Scientist: How does a small helical binder grip a surface that is largely greasy, with aromatic and aliphatic side chains bordered by charges? The target is a helix-turn-helix transcriptional regulator.

Target sequence: MTMESARLCGIISFVKHASFCFAEVFISQYSVVDCRIKELCYNRGYSLTQLAEMVGISKTQLSDYISLRNIPNVEMAYSLARCLDCPVEALYNWRPLSGSNTEG

Starting minibinder: SNESLILMIILIEAQNEILDTLEKMGKESKRIRKLRRELDKYAGMSRKELEKEANSPEGAMRFMELTHDIVELAEAQ

Here is the predicted structure of the unmutated complex.
Amino acid sequence: MTMESARLCGIISFVKHASFCFAEVFISQYSVVDCRIKELCYNRGYSLTQLAEMVGISKTQLSDYISLRNIPNVEMAYSLARCLDCPVEALYNWRPLSGSNTEG
Amino acid sequence: SNESLILMIILIEAQNEILDTLEKMGKESKRIRKLRRELDKYAGMSRKELEKEANSPEGAMRFMELTHDIVELAEAQ
């Protein structure tokens, strides 16, 4: 392992930790009300089994996302959104803590 | 919040170090140049602009997505 490779591994680990903290601070400004994946799936005529197969995850993983027991990473969220033909933020209903510029 | 701003500043510096390290390793690609340009947008922002970005939903999501892309690129090396 080169000096640069060891340095890179350390910085990556730090960035992953810090970005998790940033996401947690950001989430405190909004409350997720619901996941819309099930609704969007029905609107497109897909079964949940079909959607899971399309994005390469198990039905259990998809169920965890729908129930908010787990949160998809950005790549998975983007894949789900592409399959459902919607922007990523449309996968959820959001409740802002103040003002609502997205309800118009 | 001040926490969001502090974390964003820390993350900008650390991600610059990732890209600098990749350059020292001789890595260069269109993707690395694109990610550097996106990250450099934050370096040109005032502290008020950064704070606004860190606390807006669209701004925070853009920054988190950029962060994921840089980490993904670096892990692939």

Colleague: Its first and fourth helices cover a helical target face running from Leu8 to Phe26, with salt bridges to target Arg7 and Lys16. All structures and outcomes here are computational estimates, with nothing measured.

Scientist: The first round changes the binder by Ser4→Val. What happens?

Colleague: Predicted binding is unchanged. In helix 1, valine rests against target Phe22 and Val25, which serine only grazes, but binder Glu3 loses Val25. The starting sequence remains the working design.

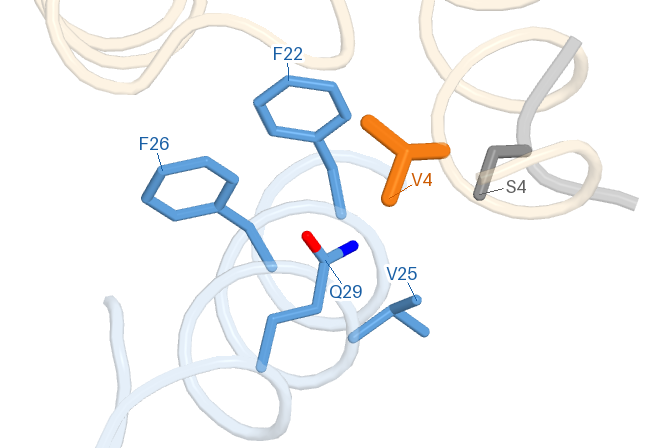
Ser4→Val near target Phe22, Val25, Phe26 and Gln29, with the old side chain gray, the new one orange and target residues blue. Throughout, dashed lines are the polar contacts of just the one model drawn; the text goes by what most predictions agree on, which may be fewer bonds.

Scientist: What about Ser4→Ala/Ala14→Gly/Arg37→Lys/Ala60→Gln?

Colleague: The score is about level, so none is kept. Glycine gives up alanine's contact with target Phe14, while Gln60 in helix 4 still meets target Phe22 and Phe26. Ala4 only brushes the target, and position 37 has no steady contact.

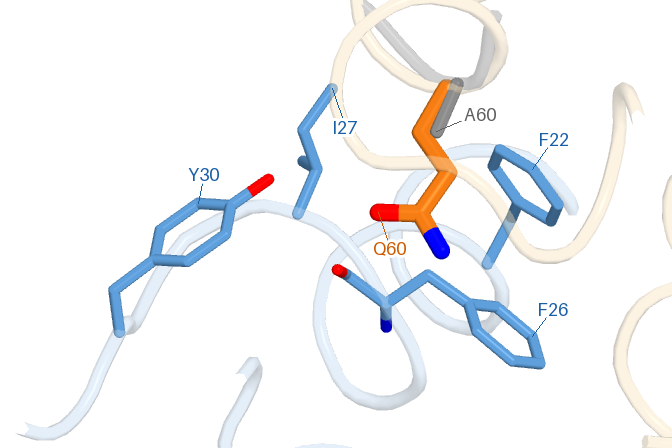
Ala60→Gln near target Phe22, Phe26 and Tyr30, with the old binder laid onto the new pose.

Scientist: And Leu7→Ile/Met64→Leu/Glu65→Leu?

Colleague: Again, predicted binding is unchanged. Ile7 keeps target Cys21 and Phe22 but drops Val25, Leu64 trades target Phe26 for Val74, and Leu65 reaches target Tyr78. These nonpolar contacts rearrange without net benefit, and the working design stays.

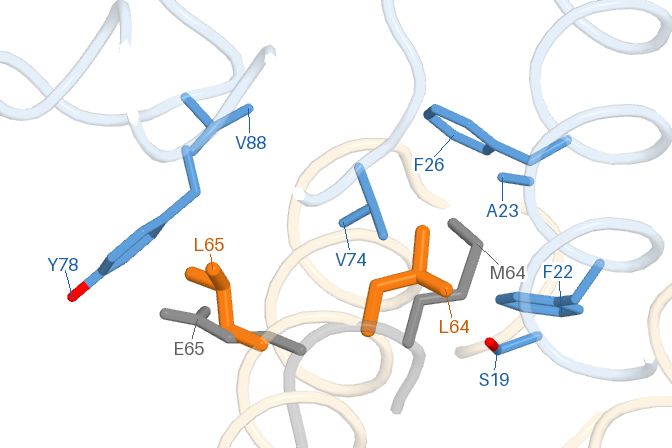
Met64→Leu/Glu65→Leu near target Phe22, Ala23, Phe26, Val74 and Tyr78.

Scientist: How does Ser4→Ala/Pro57→Leu/Glu72→Lys fare?

Colleague: It is superior by the score and becomes the working design. Ala4 settles against target Phe22. Early in helix 4, proline touches target Phe26 and Tyr30, whereas the longer leucine spans Phe26, Glu89 and Trp94. Lys72 has no steady partner. Broader nonpolar coverage may help, but the three substitutions share the credit.

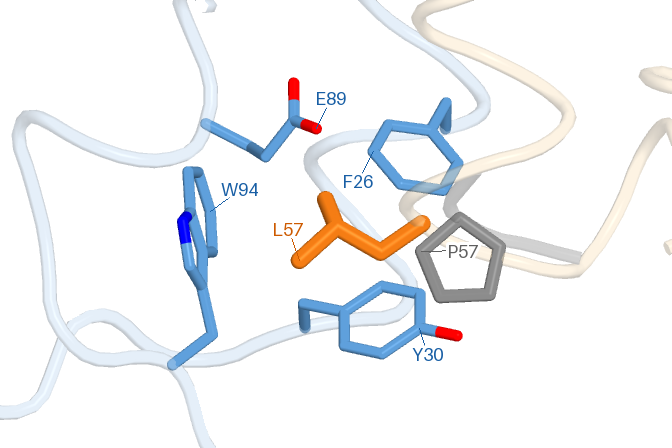
Pro57→Leu near target Phe26, Tyr30, Glu89 and Trp94.

Scientist: What does Ile10→Thr do?

Colleague: It leaves predicted binding unchanged and is not retained. Threonine lies against target Phe14 as isoleucine does, suggesting that this helix 1 position tolerates a smaller, more polar branched residue.

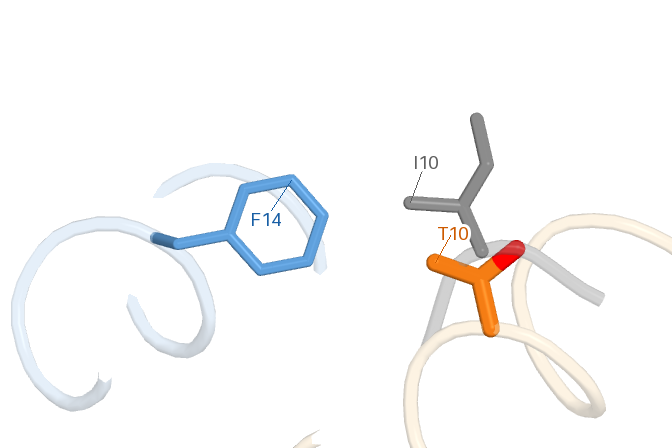
Ile10→Thr beside target Phe14.

Scientist: Then Leu19→Phe/Lys41→Glu/Leu57→Pro?

Colleague: The score hardly moves, and the working design stands. Proline touches target Tyr30 in place of leucine's three partners, while binder positions 19 and 41 make no steady contact. This cautions against crediting Leu57 alone for the earlier gain.

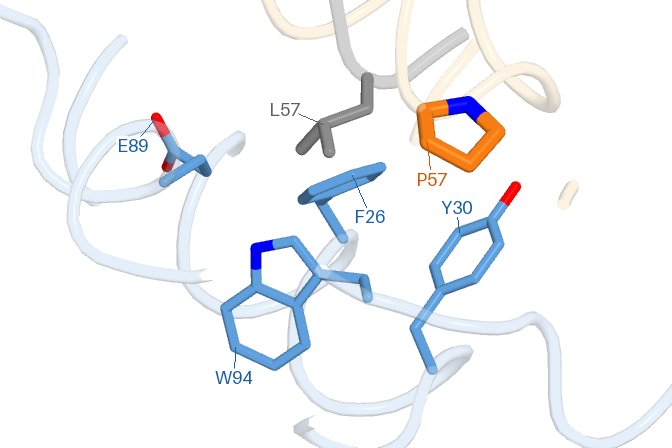
Leu57→Pro near target Phe26, Tyr30, Glu89 and Trp94.

Scientist: What follows from Ser1→Met/Leu11→Asp/Glu17→Asp/Leu22→Ile?

Colleague: Predicted binding is reduced, and the variant is dropped. Its placement is too uncertain to read new contacts. In the working design, Leu11 sits among target Val15, Ala18, Ser19 and Phe22, where burying a carboxylate would probably be costly. Shortening Glu17 could also disturb its salt bridge to target Arg7.

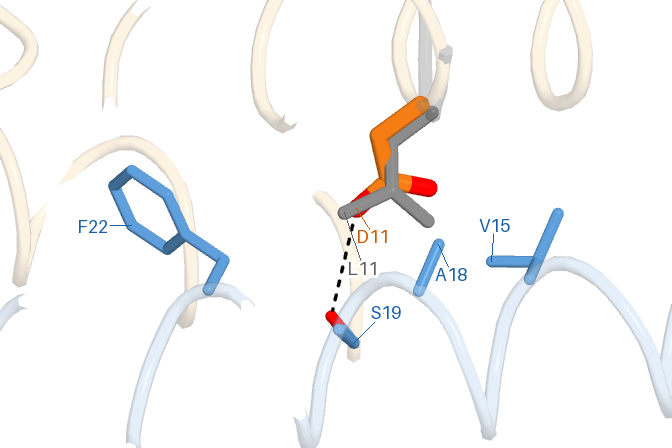
Leu11→Asp with target Val15, Ala18, Ser19 and Phe22.

Scientist: And Leu57→Phe/Val71→Asp/Glu75→Ile?

Colleague: That is inferior by the score, so it is set aside. Phe57 meets target Phe26, Tyr30 and Trp94. Further along helix 4, however, Asp71 loses valine's contacts with target Val15 and Lys16, and Ile75 cannot form glutamate's salt bridge to Lys16. Those losses plausibly outweigh a new bridge from binder Lys72 to target Asp85.

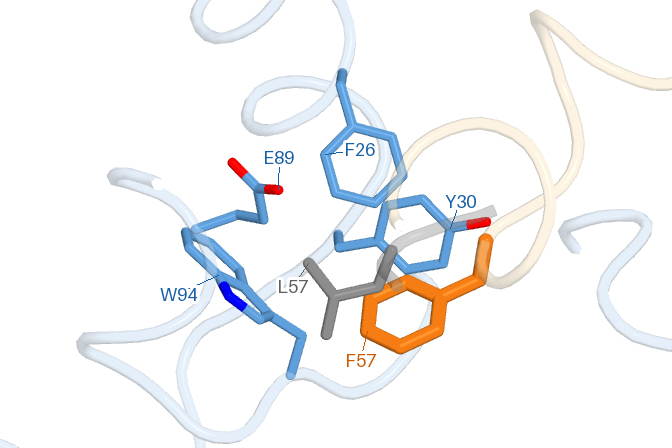
Leu57→Phe near target Phe26, Tyr30, Glu89 and Trp94.

Scientist: What about Leu7→Met/Leu11→Phe/Leu57→Met/Ala60→Gly?

Colleague: Predicted binding is greatly reduced, with no reliable pose, and nothing carries forward. All four original residues touch target Phe22 or Phe26. A ring may crowd position 11 and glycine may loosen helix 4, but neither cause is isolated.

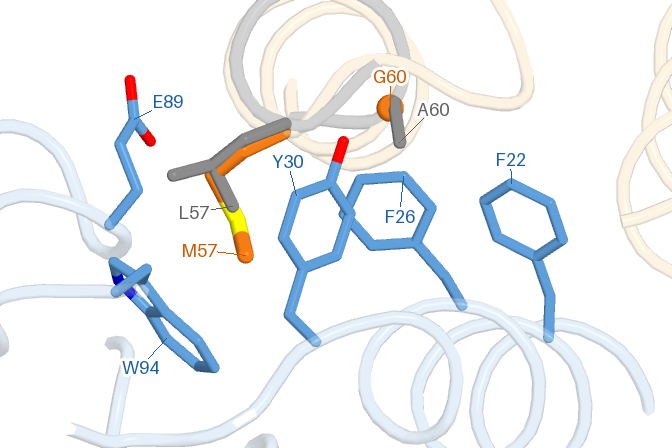
Leu57→Met/Ala60→Gly with target Phe22, Phe26, Tyr30, Glu89 and Trp94.

Scientist: How does Glu3→Phe/Glu17→Phe/Val71→Leu compare?

Colleague: By the score it is inferior, and it is discarded. The model cannot place it confidently. Phe17 removes the charge that pairs with target Arg7, and leucine may fit less well than valine against target Val15 and Lys16. Extra hydrophobic bulk does not suffice here.

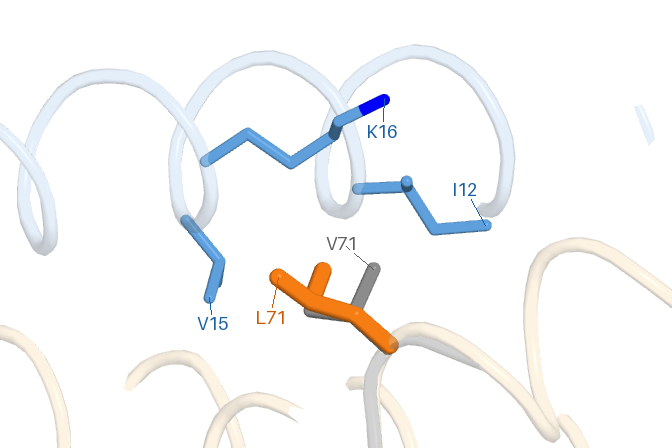
Val71→Leu near target Ile12, Val15 and Lys16, with the variant laid onto the earlier design's pose.

Scientist: Next, Leu7→Ala/Leu22→Glu/Leu57→Lys/Glu75→Asp?

Colleague: Predicted binding is reduced, so the working design holds. The pose shifts, with Ala7 only skimming target Phe22 and Glu22 only skimming target Leu8. Lys57 leaves the aromatic patch to hydrogen-bond with the backbone of target Leu97. Asp75 keeps the bridge to target Lys16, so removing three leucines seems the likelier cost.

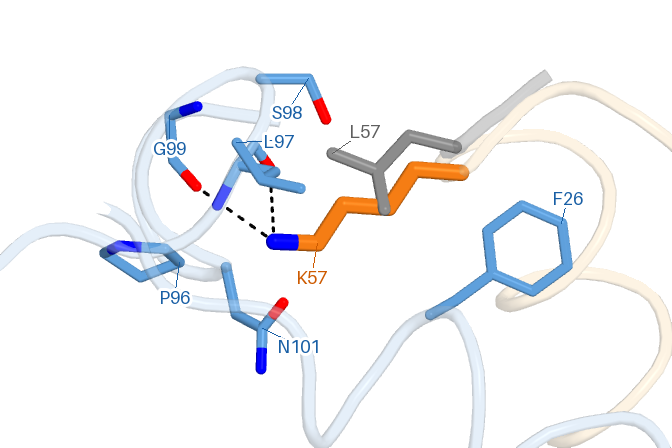
Leu57→Lys near target Phe26, Pro96 and Leu97, with the old binder laid onto the new pose.

Scientist: And Ile6→Asp/Leu19→Phe/Leu22→Met/Glu51→Ala?

Colleague: Predicted binding is improved, and all four enter the working design. Met22, late in helix 1, covers target Leu8 as leucine does. The other three have no steady target contact, and binder Ser1 loses a backbone hydrogen bond to target Gln29. The contacts do not explain this gain.

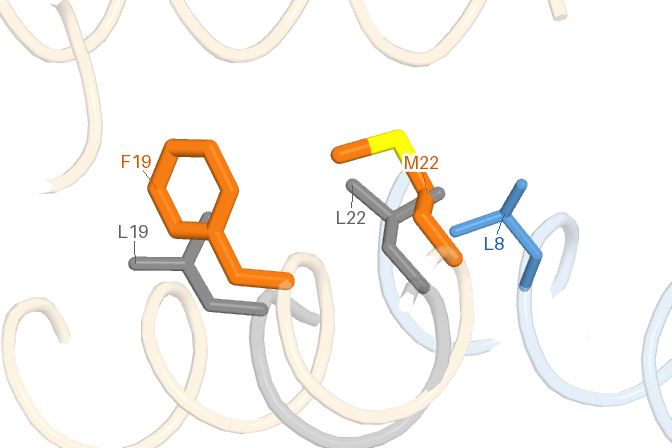
Leu22→Met/Leu19→Phe, shown with target Leu8.

Scientist: What comes of Leu11→Pro/Lys24→Met/Ala74→Val?

Colleague: It is far inferior by the score and is not kept. Of leucine's four target partners, proline retains only Ala18, and lacking a backbone NH it probably distorts helix 1. Met24, like lysine, just grazes target Glu4. Val74 adds target Leu8 to alanine's contact with Ile12.

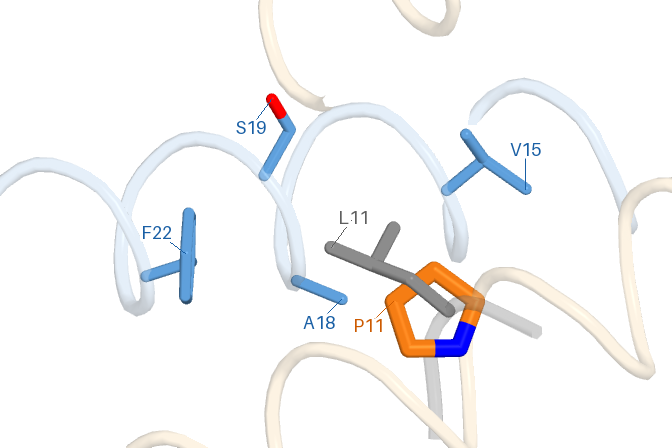
Leu11→Pro near target Val15, Ala18, Ser19 and Phe22.

Scientist: Then Ser1→Thr/Met64→Phe/Asp69→Arg?

Colleague: Predicted binding is reduced, leaving the working design in place. Phe64 loses methionine's contact with target Phe22, lying instead on Ser19, Ala23 and Val74. Arg69 forfeits aspartate's hydrogen bond to target Tyr78 and salt bridge to Arg82. Either change could be costly, whereas position 1 has little contact to lose.

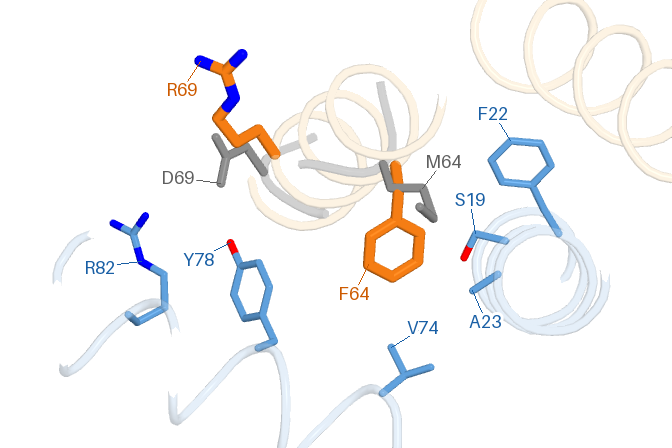
Met64→Phe/Asp69→Arg near target Ser19, Phe22, Ala23, Val74, Tyr78 and Arg82.

Scientist: What about Asn55→Gln/Ala60→Ser/Met61→Phe/Ala74→Val?

Colleague: The score is essentially the same, so none is adopted. Gln55 forms a backbone hydrogen bond with target Tyr30, Ser60 keeps alanine's partners, and Phe61 adds target Phe26 and Val88. Val74 again reaches target Leu8. Perhaps offsetting these gains, binder Ile18 and Val71 both lose target Val15.

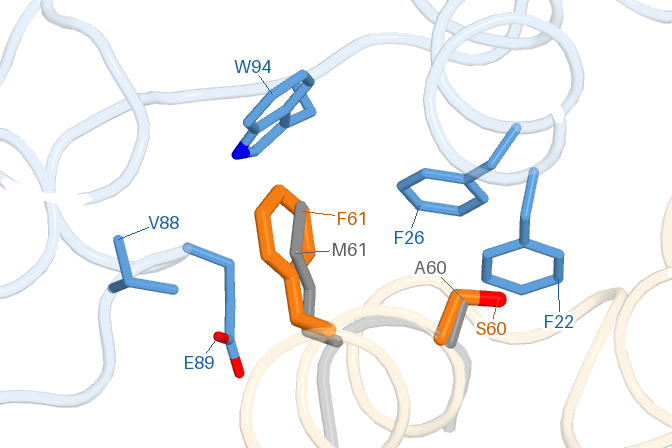
Met61→Phe/Ala60→Ser near target Phe22, Phe26, Val88, Glu89 and Trp94.

Scientist: And Ala4→Glu/Phe63→Arg/Glu65→Arg?

Colleague: Predicted binding is sharply reduced, and the set is dropped. Arg63 abandons the contact phenylalanine makes with target Phe22. Glu4 also leaves that ring, for target Val25 and a hydrogen bond to Gln29, while Arg65 moves from target Tyr78 to Pro87. Uncovering Phe22 is a plausible cause.

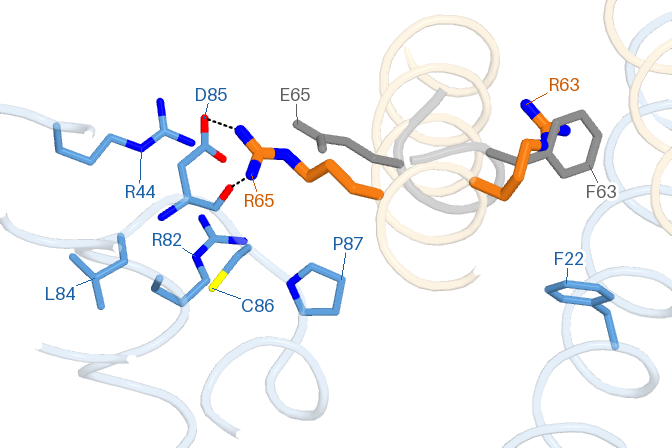
Glu65→Arg/Phe63→Arg near target Phe22, Arg82, Asp85 and Pro87.

Scientist: What does Glu65→Ile do?

Colleague: It is superior by the score and joins the working design. Glutamate lies against target Tyr78, whereas isoleucine meets Pro87, in a loop. Binder Asn55 and Leu57 gain backbone hydrogen bonds to target Tyr30, and Met61 trades target Trp94 for Phe26. As the only substitution, Ile65 earns the credit, perhaps because its compact nonpolar shape suits the proline ring and reseats helix 4. Leucine and arginine here come only in combinations, so their own effects remain unclear.

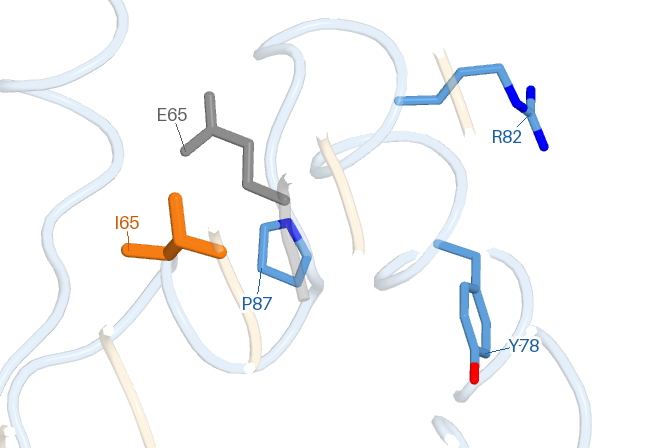
Glu65→Ile near target Tyr78, Arg82 and Pro87.

Scientist: Which design is best overall?

Colleague: That last one, far superior to the start by the score and with a confidently predicted interface. It carries Ser4→Ala/Ile6→Asp/Leu19→Phe/Leu22→Met/Glu51→Ala/Pro57→Leu/Glu65→Ile/Glu72→Lys.

Final sequence: SNEALDLMIILIEAQNEIFDTMEKMGKESKRIRKLRRELDKYAGMSRKELAKEANSLEGAMRFMILTHDIVKLAEAQ

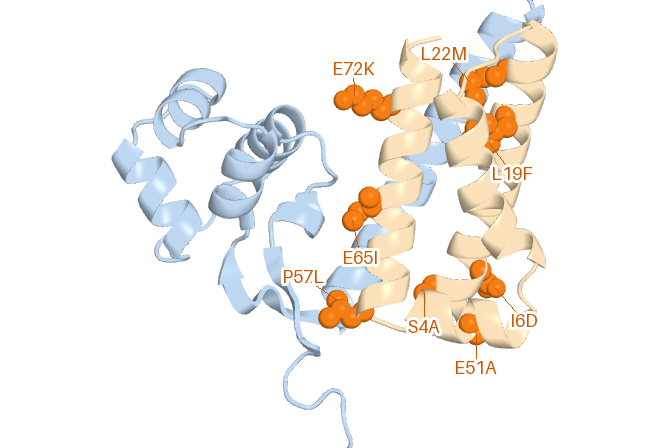
The whole final complex, with the target pale blue, the binder pale orange and side chains that differ from the start as orange spheres.

Scientist: So what does this target want from a binder?

Colleague: The predictions favor continuous nonpolar cover from two helices. In binder helix 1, Leu7 and Leu11 fit around target Phe22, while Ile18 and Met22 cover the Leu8 end. In helix 4, Leu57, Ala60, Met61, Phe63 and Met64 cover the patch around target Phe22 and Phe26, Ile65 meets target Pro87, and Val71 sits on target Val15. Charges suit the rim, where binder Glu75 pairs with target Lys16 and binder Lys72 with target Asp85. Binder positions 4, 10 and 60 tolerate some variation.

Though the evidence comes from combined substitutions, the predictions disfavor aspartate, proline or phenylalanine at binder position 11, charges replacing the nonpolar residues at 22, 63 or 71, and added bulk that sacrifices an existing salt bridge.